Interviewer: The target is an archaeal citrate lyase acyl carrier protein.

Target sequence: MPDEKLVKEGVAGTDKKMDLIVTIFPGKGGIEVEVEGKDVEFFGEDIKRVTAETLKEMGIENAKVKIVERSPLDFTIRARVRAAALRAMGVEE

Starting minibinder: SNIEEIAEKFMEESLKYLKKDLKKAKKKHKKGKISNKYLKQIYEQLKDVLRELISLLKVIDSEEAKEIRKRVEDFLKEVEKLD

Computed backbone of the complex, before any changes:
């Protein structure tokens, strides 16, 4: 796996309404997104799509992503995925 | 540094999109498409996301990150006045 940007687990978000908890791990073989939550049957595919799009925009080609959703808006998905990804790249205290 | 530059770019871009999302929410509310209660929930979520963005920018020791952080802090104050 050449040029892995992700070096550790990164976590962002909360379990509040309209939010999500995003956990990103280094991965191989592409972007794999697993979504759980009360409303996953209705929102899961959109959350997966926005998550993958966000990571690709960041130049991340390989990642394992676990998401616990509580009906997030698209802007919240993007923000939490970016935050988790940046932390997984080493941008944190 | 290459990581810091990448992070700065995406955090600045995040601010840009969050400002657009605020405008969109206010427009929908003015048109009666979302309730006062739902708009307040959007404001709360937006503030939380902005606070997270600020915390990430504090990790980067650069003048660019400090500039972006000030802009995010100013926008957070703007949202706080609306709520």
């Amino acid at each position: 796996m050449p040029d892995e940007k992700l070096v550790k687990e990164g976590v962002a978000g909360t379990d509040k309404k309209m939010d999500l908890i995003v956990t990103i791990f280094p991965g191989k073989g592409g972007i794999e997104v697993e979504v759980e939550g009360k409303d996953v049957e209705f929102f899961g595919e959109d959350i997966k799509r926005v998550t993958a799009e966000t990571l690709k925009e960041m130049g991340i080609e390989n990642a394992k992503v676990k998401i616990v959703e509580r009906s997030p808006l698209d802007f919240t998905i993007r923000a939490r995925v970016r935050a988790a990804a940046l932390r997984a790249m080493g941008v944190e205290e | 540094s290459n990581i810091e530059e990448i992070a700065e770019k995406f955090m600045e871009e995040s601010l840009k999109y969050l400002k657009k999302d605020l405008k969109k929410a206010k427009k929908k509310h003015k048109k009666g498409k979302i309730s006062n209660k739902y708009l307040k929930q959007i404001y709360e979520q937006l503030k939380d996301v902005l606070r997270e963005l600020i915390s990430l920018l504090k990790v980067i020791d650069s003048e660019e990150a400090k500039e972006i952080r000030k802009r995010v802090e100013d926008f957070l104050k703007e949202v706080e006045k609306l709520d």

Designer: All structures and binding effects here are computed, and would need experiments to confirm them.

Interviewer: Is F10W/S14G/E52Q expected to keep, gain or lose binding?

Designer: Likely to lose a great deal. The binder shifts pose. In its first helix, position 10 leaves target E57 and M58 for R82, and glycine at 14 loses serine's hydrogen bond to R82. In the second helix, neutral Q52 gives up glutamate's salt bridges to target R80 and R87. Any of these could contribute, and the starting design stays.

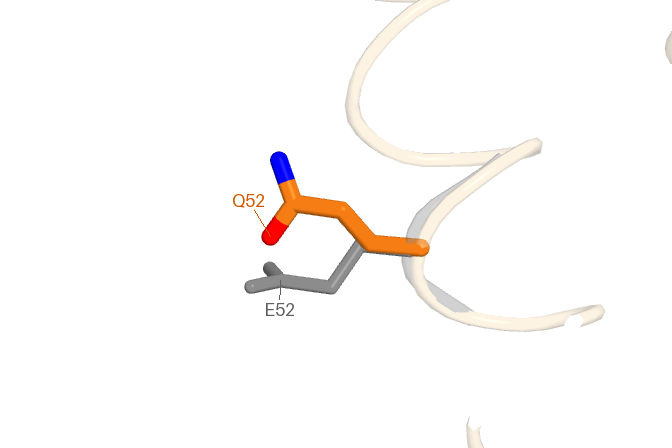
E52Q with the old binder laid onto the new pose, the old side chain gray and the new orange; target residues, blue in the close-ups, are too distant to be drawn here. Dashes in these pictures mark polar contacts in a single prediction; some don't hold up in repeat predictions, and the text doesn't count them.

Interviewer: Evaluate I3V/S14T/D48S: better binder, worse or equivalent?

Designer: Better, by prediction. V3 settles against target M89, which isoleucine only grazed, and T14 preserves the hydrogen bond to R82. Binder D48 paired with target R80 but also sat near the negative D19. Serine hydrogen-bonds to R80 without that charge, plausibly easing repulsion. Binder I6 and A7 also gain contact with target M89 and L86, respectively. The replacements share the credit, and this becomes the working design.

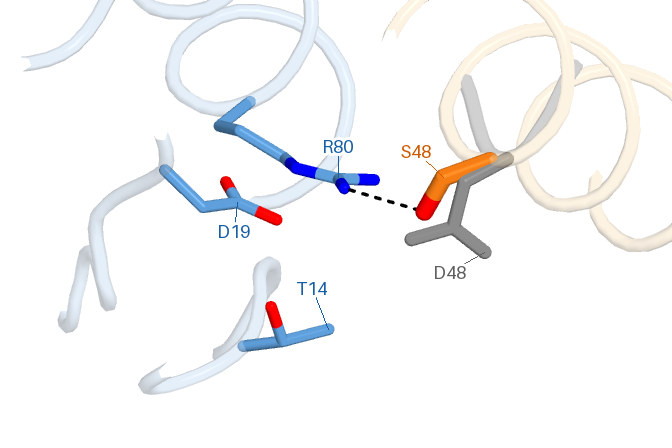
D48S with target T14, D19 and R80.

Interviewer: Can Y38D/Q45N/E52A be regarded as beneficial?

Designer: No, it is predicted to be highly detrimental. D38 still touches target M18. The shorter N45 bonds to the backbone of target K17 and M18 but leaves D19 and F75, while alanine at 52 cannot form the salt bridges. Despite some new contacts nearby, the binder also lets go of target M89 and V91, so the candidate is dropped.

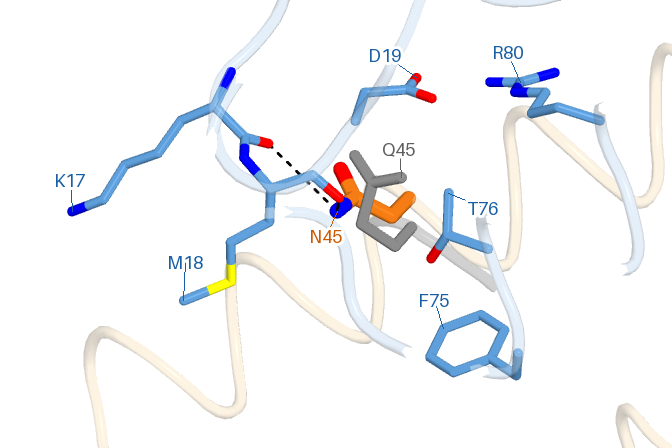
Q45N with target K17, M18, D19, F75, T76 and R80.

Interviewer: What is expected of A7Y/E52L?

Designer: A large loss of binding is likely, and the modelled complex is too uncertain to read contacts from. Binder A7 lies against target L86, where tyrosine may be too bulky, and leucine removes the charge facing R80 and R87. Both explanations are inferences.

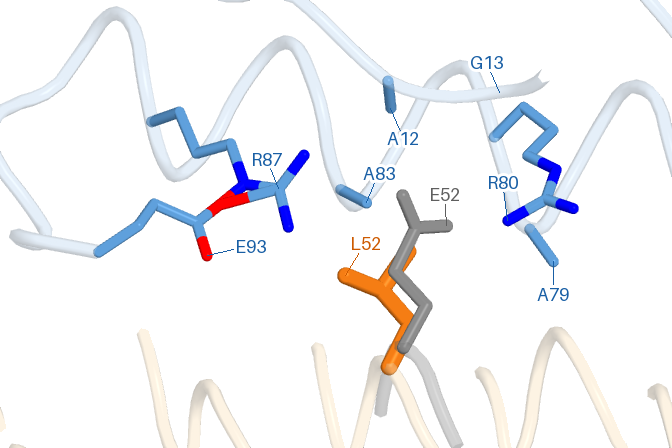
E52L with target residues including A79, R80, A83 and R87.

Interviewer: How does Y38E/S48T/E52L compare with the working design?

Designer: A far worse binder in prediction, again without a trustworthy placement. It removes the binder's aromatic ring beside target M18, adds a methyl group to the residue bonding with R80, and takes away the acid at 52. I cannot separate their effects.

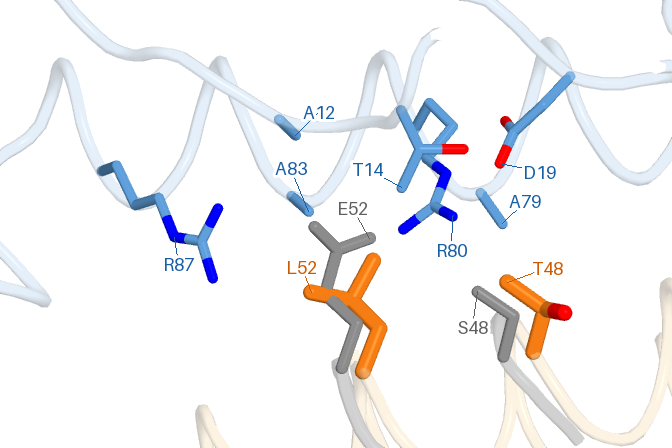
E52L and S48T with target residues including D19, R80, A83 and R87.

Interviewer: Does D21A/E52D/V59S help engage the target?

Designer: No, it is computed to be inconsequential. A21 still touches target F75. The shorter D52 keeps the bridge to R87, but loses R80 and lies near the negative E92. S59 retains E92 while leaving V91 and E93. Meanwhile binder Y17 gains hydrogen bonds to target D74 and R78 and contact with F75, which may compensate. The working design is unchanged.

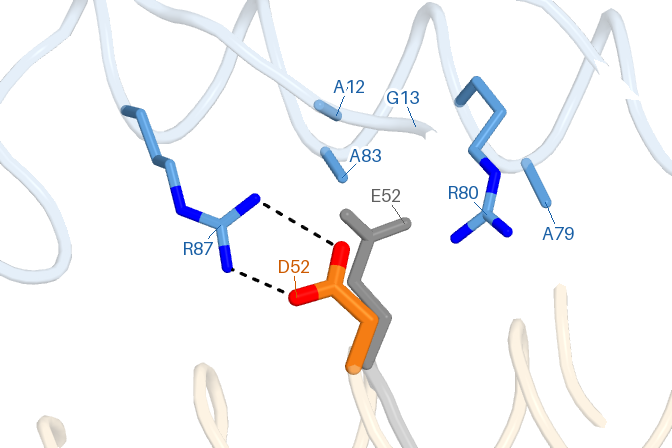
E52D with target residues including R80, A83 and R87.

Interviewer: Would F10E/E52L keep, gain or lose binding?

Designer: Likely to lose it. E10 stays against target M58 and forms a salt bridge with R82, but binder T14 loses its hydrogen bond to that arginine. L52 touches target A83 and cannot pair with R80 or R87. The new charge pair apparently does not cover the losses.

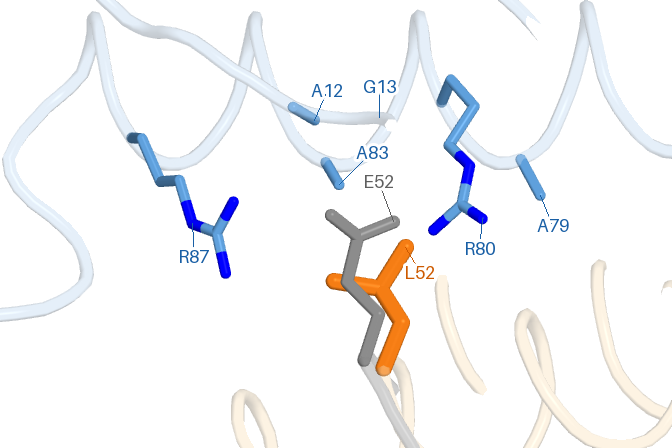
E52L with target residues including G13, R80, A83 and R87.

Interviewer: Evaluate I42V/L56F/I60L.

Designer: A much worse binder, as modelled. V42 keeps contact with target F75, and F56 adds L86 and V91 to the A83 and R87 that leucine touched. But binder positions 59 and 60 both lose V91. The ring may displace its neighbours, or the altered branching at 60 may fit poorly.

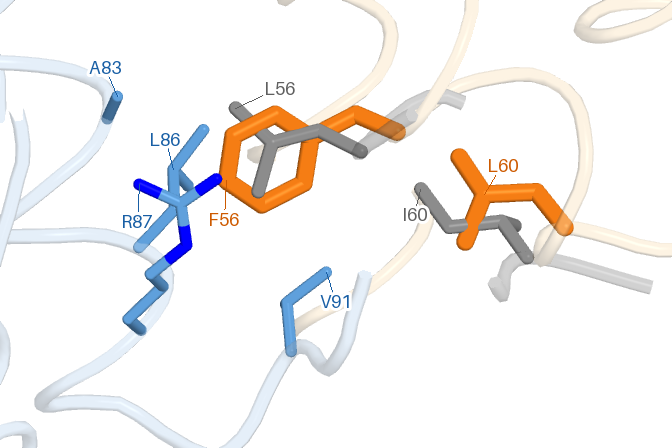
L56F and I60L with target A83, L86, R87 and V91.

Interviewer: Is T14V/Q45Y/E52W beneficial?

Designer: No, it is expected to be very detrimental, and no reliable binding arrangement emerges. Valine lacks the hydroxyl that bonds to target R82. Large rings replace binder Q45, beside target M18, D19 and F75, and E52, between the arginines R80 and R87. Lost polar interactions and crowding are both plausible causes.

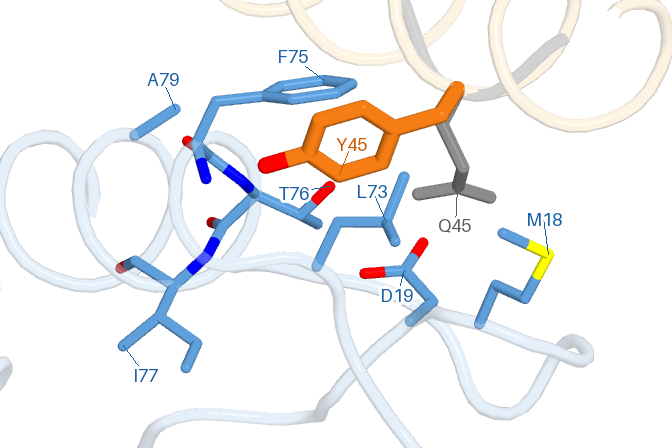
Q45Y laid onto the earlier design's pose, with target residues including M18, D19, F75 and T76.

Interviewer: What happens to binding with M11L/I60V?

Designer: It is likely to hold steady. Leucine takes over methionine's hydrophobic contact with target L86. The smaller V60, in the loop after the binder's second helix, only brushes target V91, while binder E13 gains a salt bridge to R82. With no clear advantage, neither replacement is kept.

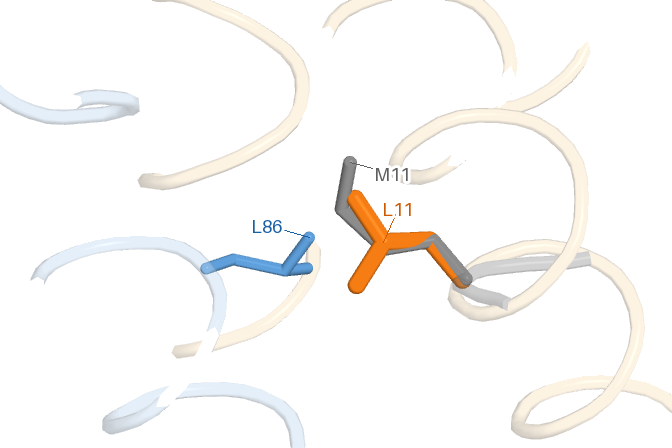
M11L with target L86.

Interviewer: And Y17E/L56I: better, worse or equivalent?

Designer: Predicted to be better. Binder Y17 had no consistent partner in the working design, whereas glutamate bridges to R78 and R82, positive neighbours on a target helix. I56 keeps A83 and R87 and adds hydrophobic contact with L86. Binder F10 also gains contact with target R82, and S55 hydrogen-bonds to R87, although E52 nestles less against that arginine. Either replacement could drive the gain, and both enter the working design.

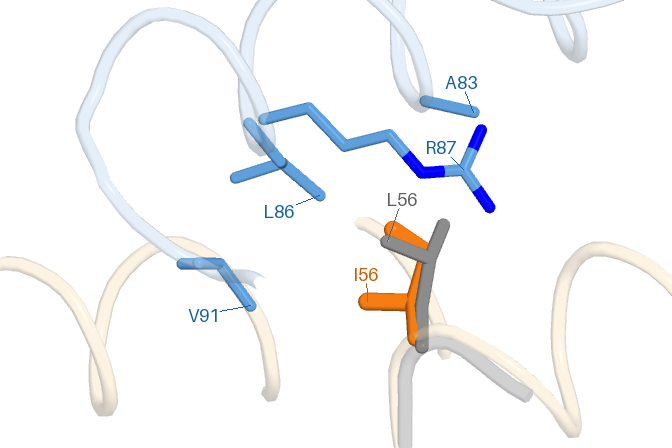
L56I with target A83, L86, R87 and V91.

Interviewer: Can E17P/D21Q/I56V be considered beneficial?

Designer: No, the prediction is that it is detrimental. Proline gives up the bridges to target R78 and R82 and may disturb the binder's first helix. Q21 still touches target F75, but the smaller V56 retains A83 while losing L86 and R87. Binder I42 and V49 also slip from target F75 and T76, though E52 gains a bond to the backbone of G13.

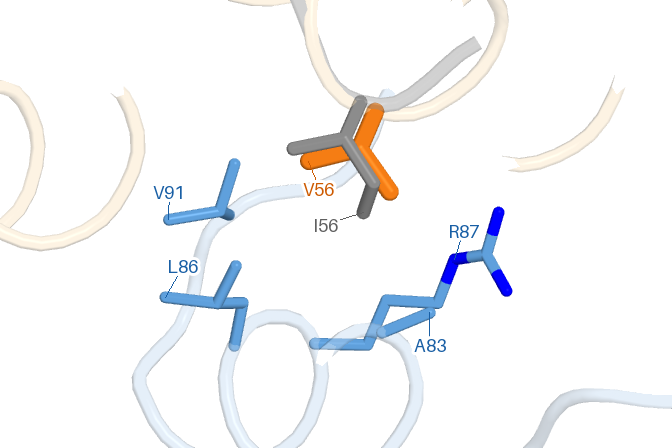
I56V with target A83, L86, R87 and V91.

Interviewer: Should E17D/D21Q/Y38W keep, gain or lose binding?

Designer: Likely to keep it. Aspartate at 17 still bridges to target R78 and R82, Q21 stays against F75, and W38 against M18. The shifts at binder 42, 49 and 52 match those in the previous candidate, which suggests that its loss came mainly from proline at 17, valine at 56, or both. The working design stands.

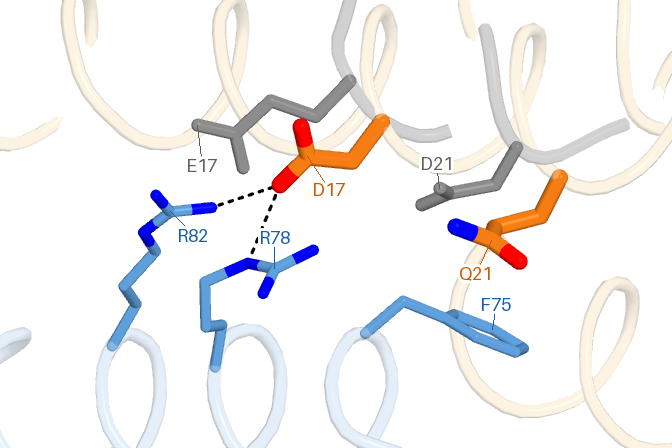
E17D and D21Q with target F75, R78 and R82.

Interviewer: How would you rate I42Y/V59E?

Designer: Equivalent, in prediction. Y42 keeps target F75 and extends to L73, while binder Q45 gains a hydrogen bond to target D19. At the helix's other end, E59 still touches target V91 and E92 but leaves E93, and binder I60 loses V91. Gains and losses may cancel, and the candidate is set aside.

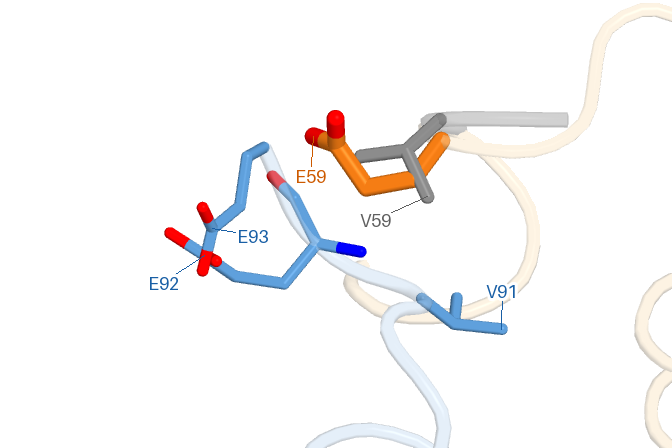
V59E with target V91, E92 and E93.

Interviewer: Is there a benefit from L46I/E52M/S55R?

Designer: No, it is computed to make little difference, so it is not kept. I46 remains against target F75. M52 trades the salt bridges for contact with A79, R80 and A83. R55 replaces a hydrogen bond to target R87 with a nearby like charge, and binder I56 loses L86 and R87. The contacts do not readily explain the level result. Perhaps flexible methionine fits well enough to compensate; at least, an acid at 52 is not indispensable.

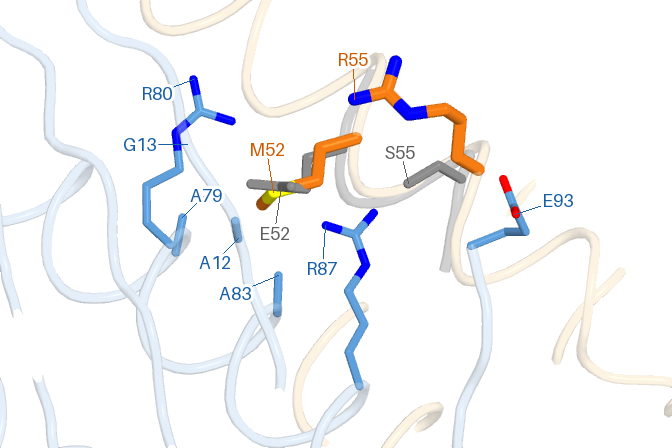
E52M and S55R with target residues including A79, R80, A83 and R87.

Interviewer: What is the expectation for D21W/Q41K?

Designer: Likely to keep binding about where it is. Tryptophan stays against target F75 and adds L73, but binder I42 loses F75. Lysine at 41 touches target M18 as glutamine did. Extra bulk here seems to redistribute contact, and the working design remains.

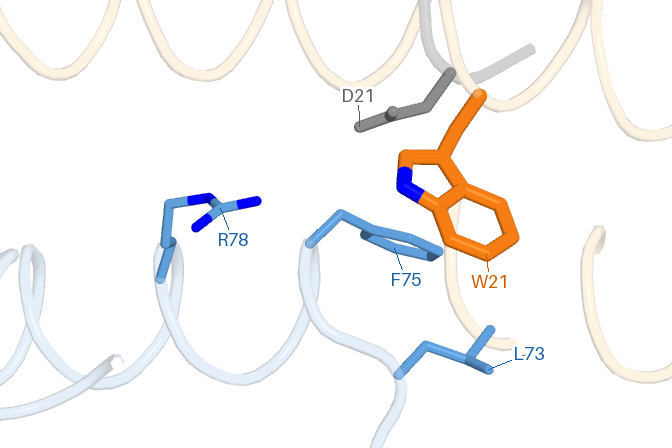
D21W with target L73, F75 and R78.

Interviewer: Evaluate M11I/E17R/E52A.

Designer: A far worse predicted binder, with no dependable docking position. Isoleucine changes the shape facing target L86, arginine at 17 would bring positive charge toward R78 and R82, and alanine removes the bridges to R80 and R87. Poor charge matching is a reasonable inference, though no replacement is isolated.

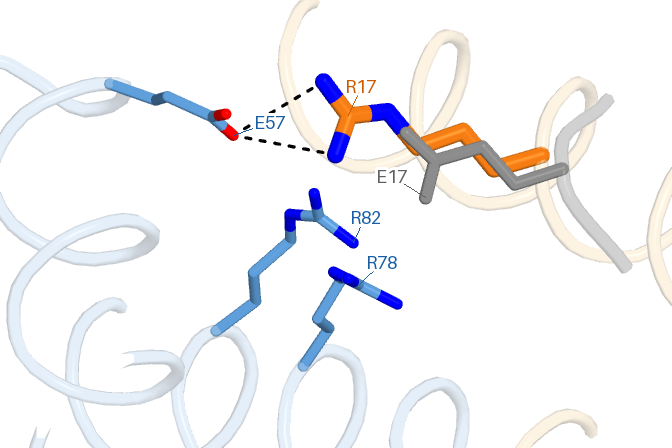
E17R with target E57, R78 and R82.

Interviewer: Which design comes out best overall?

Designer: The one carrying I3V/S14T/Y17E/D48S/L56I, which has a confidently modelled interface and is predicted to bind better than the start.

Final sequence: SNVEEIAEKFMEETLKELKKDLKKAKKKHKKGKISNKYLKQIYEQLKSVLRELISILKVIDSEEAKEIRKRVEDFLKEVEKLD

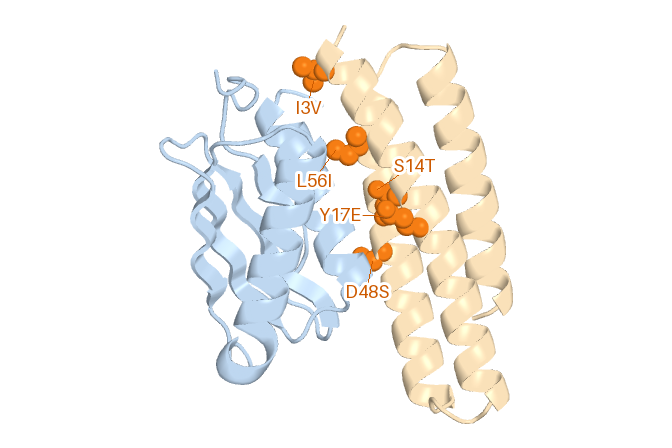
The final complex, with the target pale blue, the binder pale orange and side chains that differ from the start as orange spheres.

Interviewer: What does this target want from a binder?

Designer: The predictions favor acidic and hydroxyl side chains facing the arginines on its helix: glutamate or aspartate at binder 17 for R78 and R82, threonine at 14 for R82, serine at 48 for R80 without repelling D19, and glutamate at 52 for R80 and R87. Aspartate or methionine at 52 can hold level, but every candidate with glutamine, alanine, leucine or tryptophan there fares worse, always alongside other replacements.

They also favor fitted hydrophobic contact: binder V3 and I6 against target M89; A7, M11 and I56 against L86; F10 against M58; L18, I42 and L46 around F75; and V59 and I60 against V91. Binder Q45 spans target M18, D19, F75 and T76, while positions 21, 41 and 59 accept varied chemistry.

With the caution that the replacements come in groups, the predictions argue against proline or arginine at binder 17, losing the hydroxyl at 14, large rings at 7 or 45, and either phenylalanine or valine in place of a medium-sized aliphatic side chain at 56.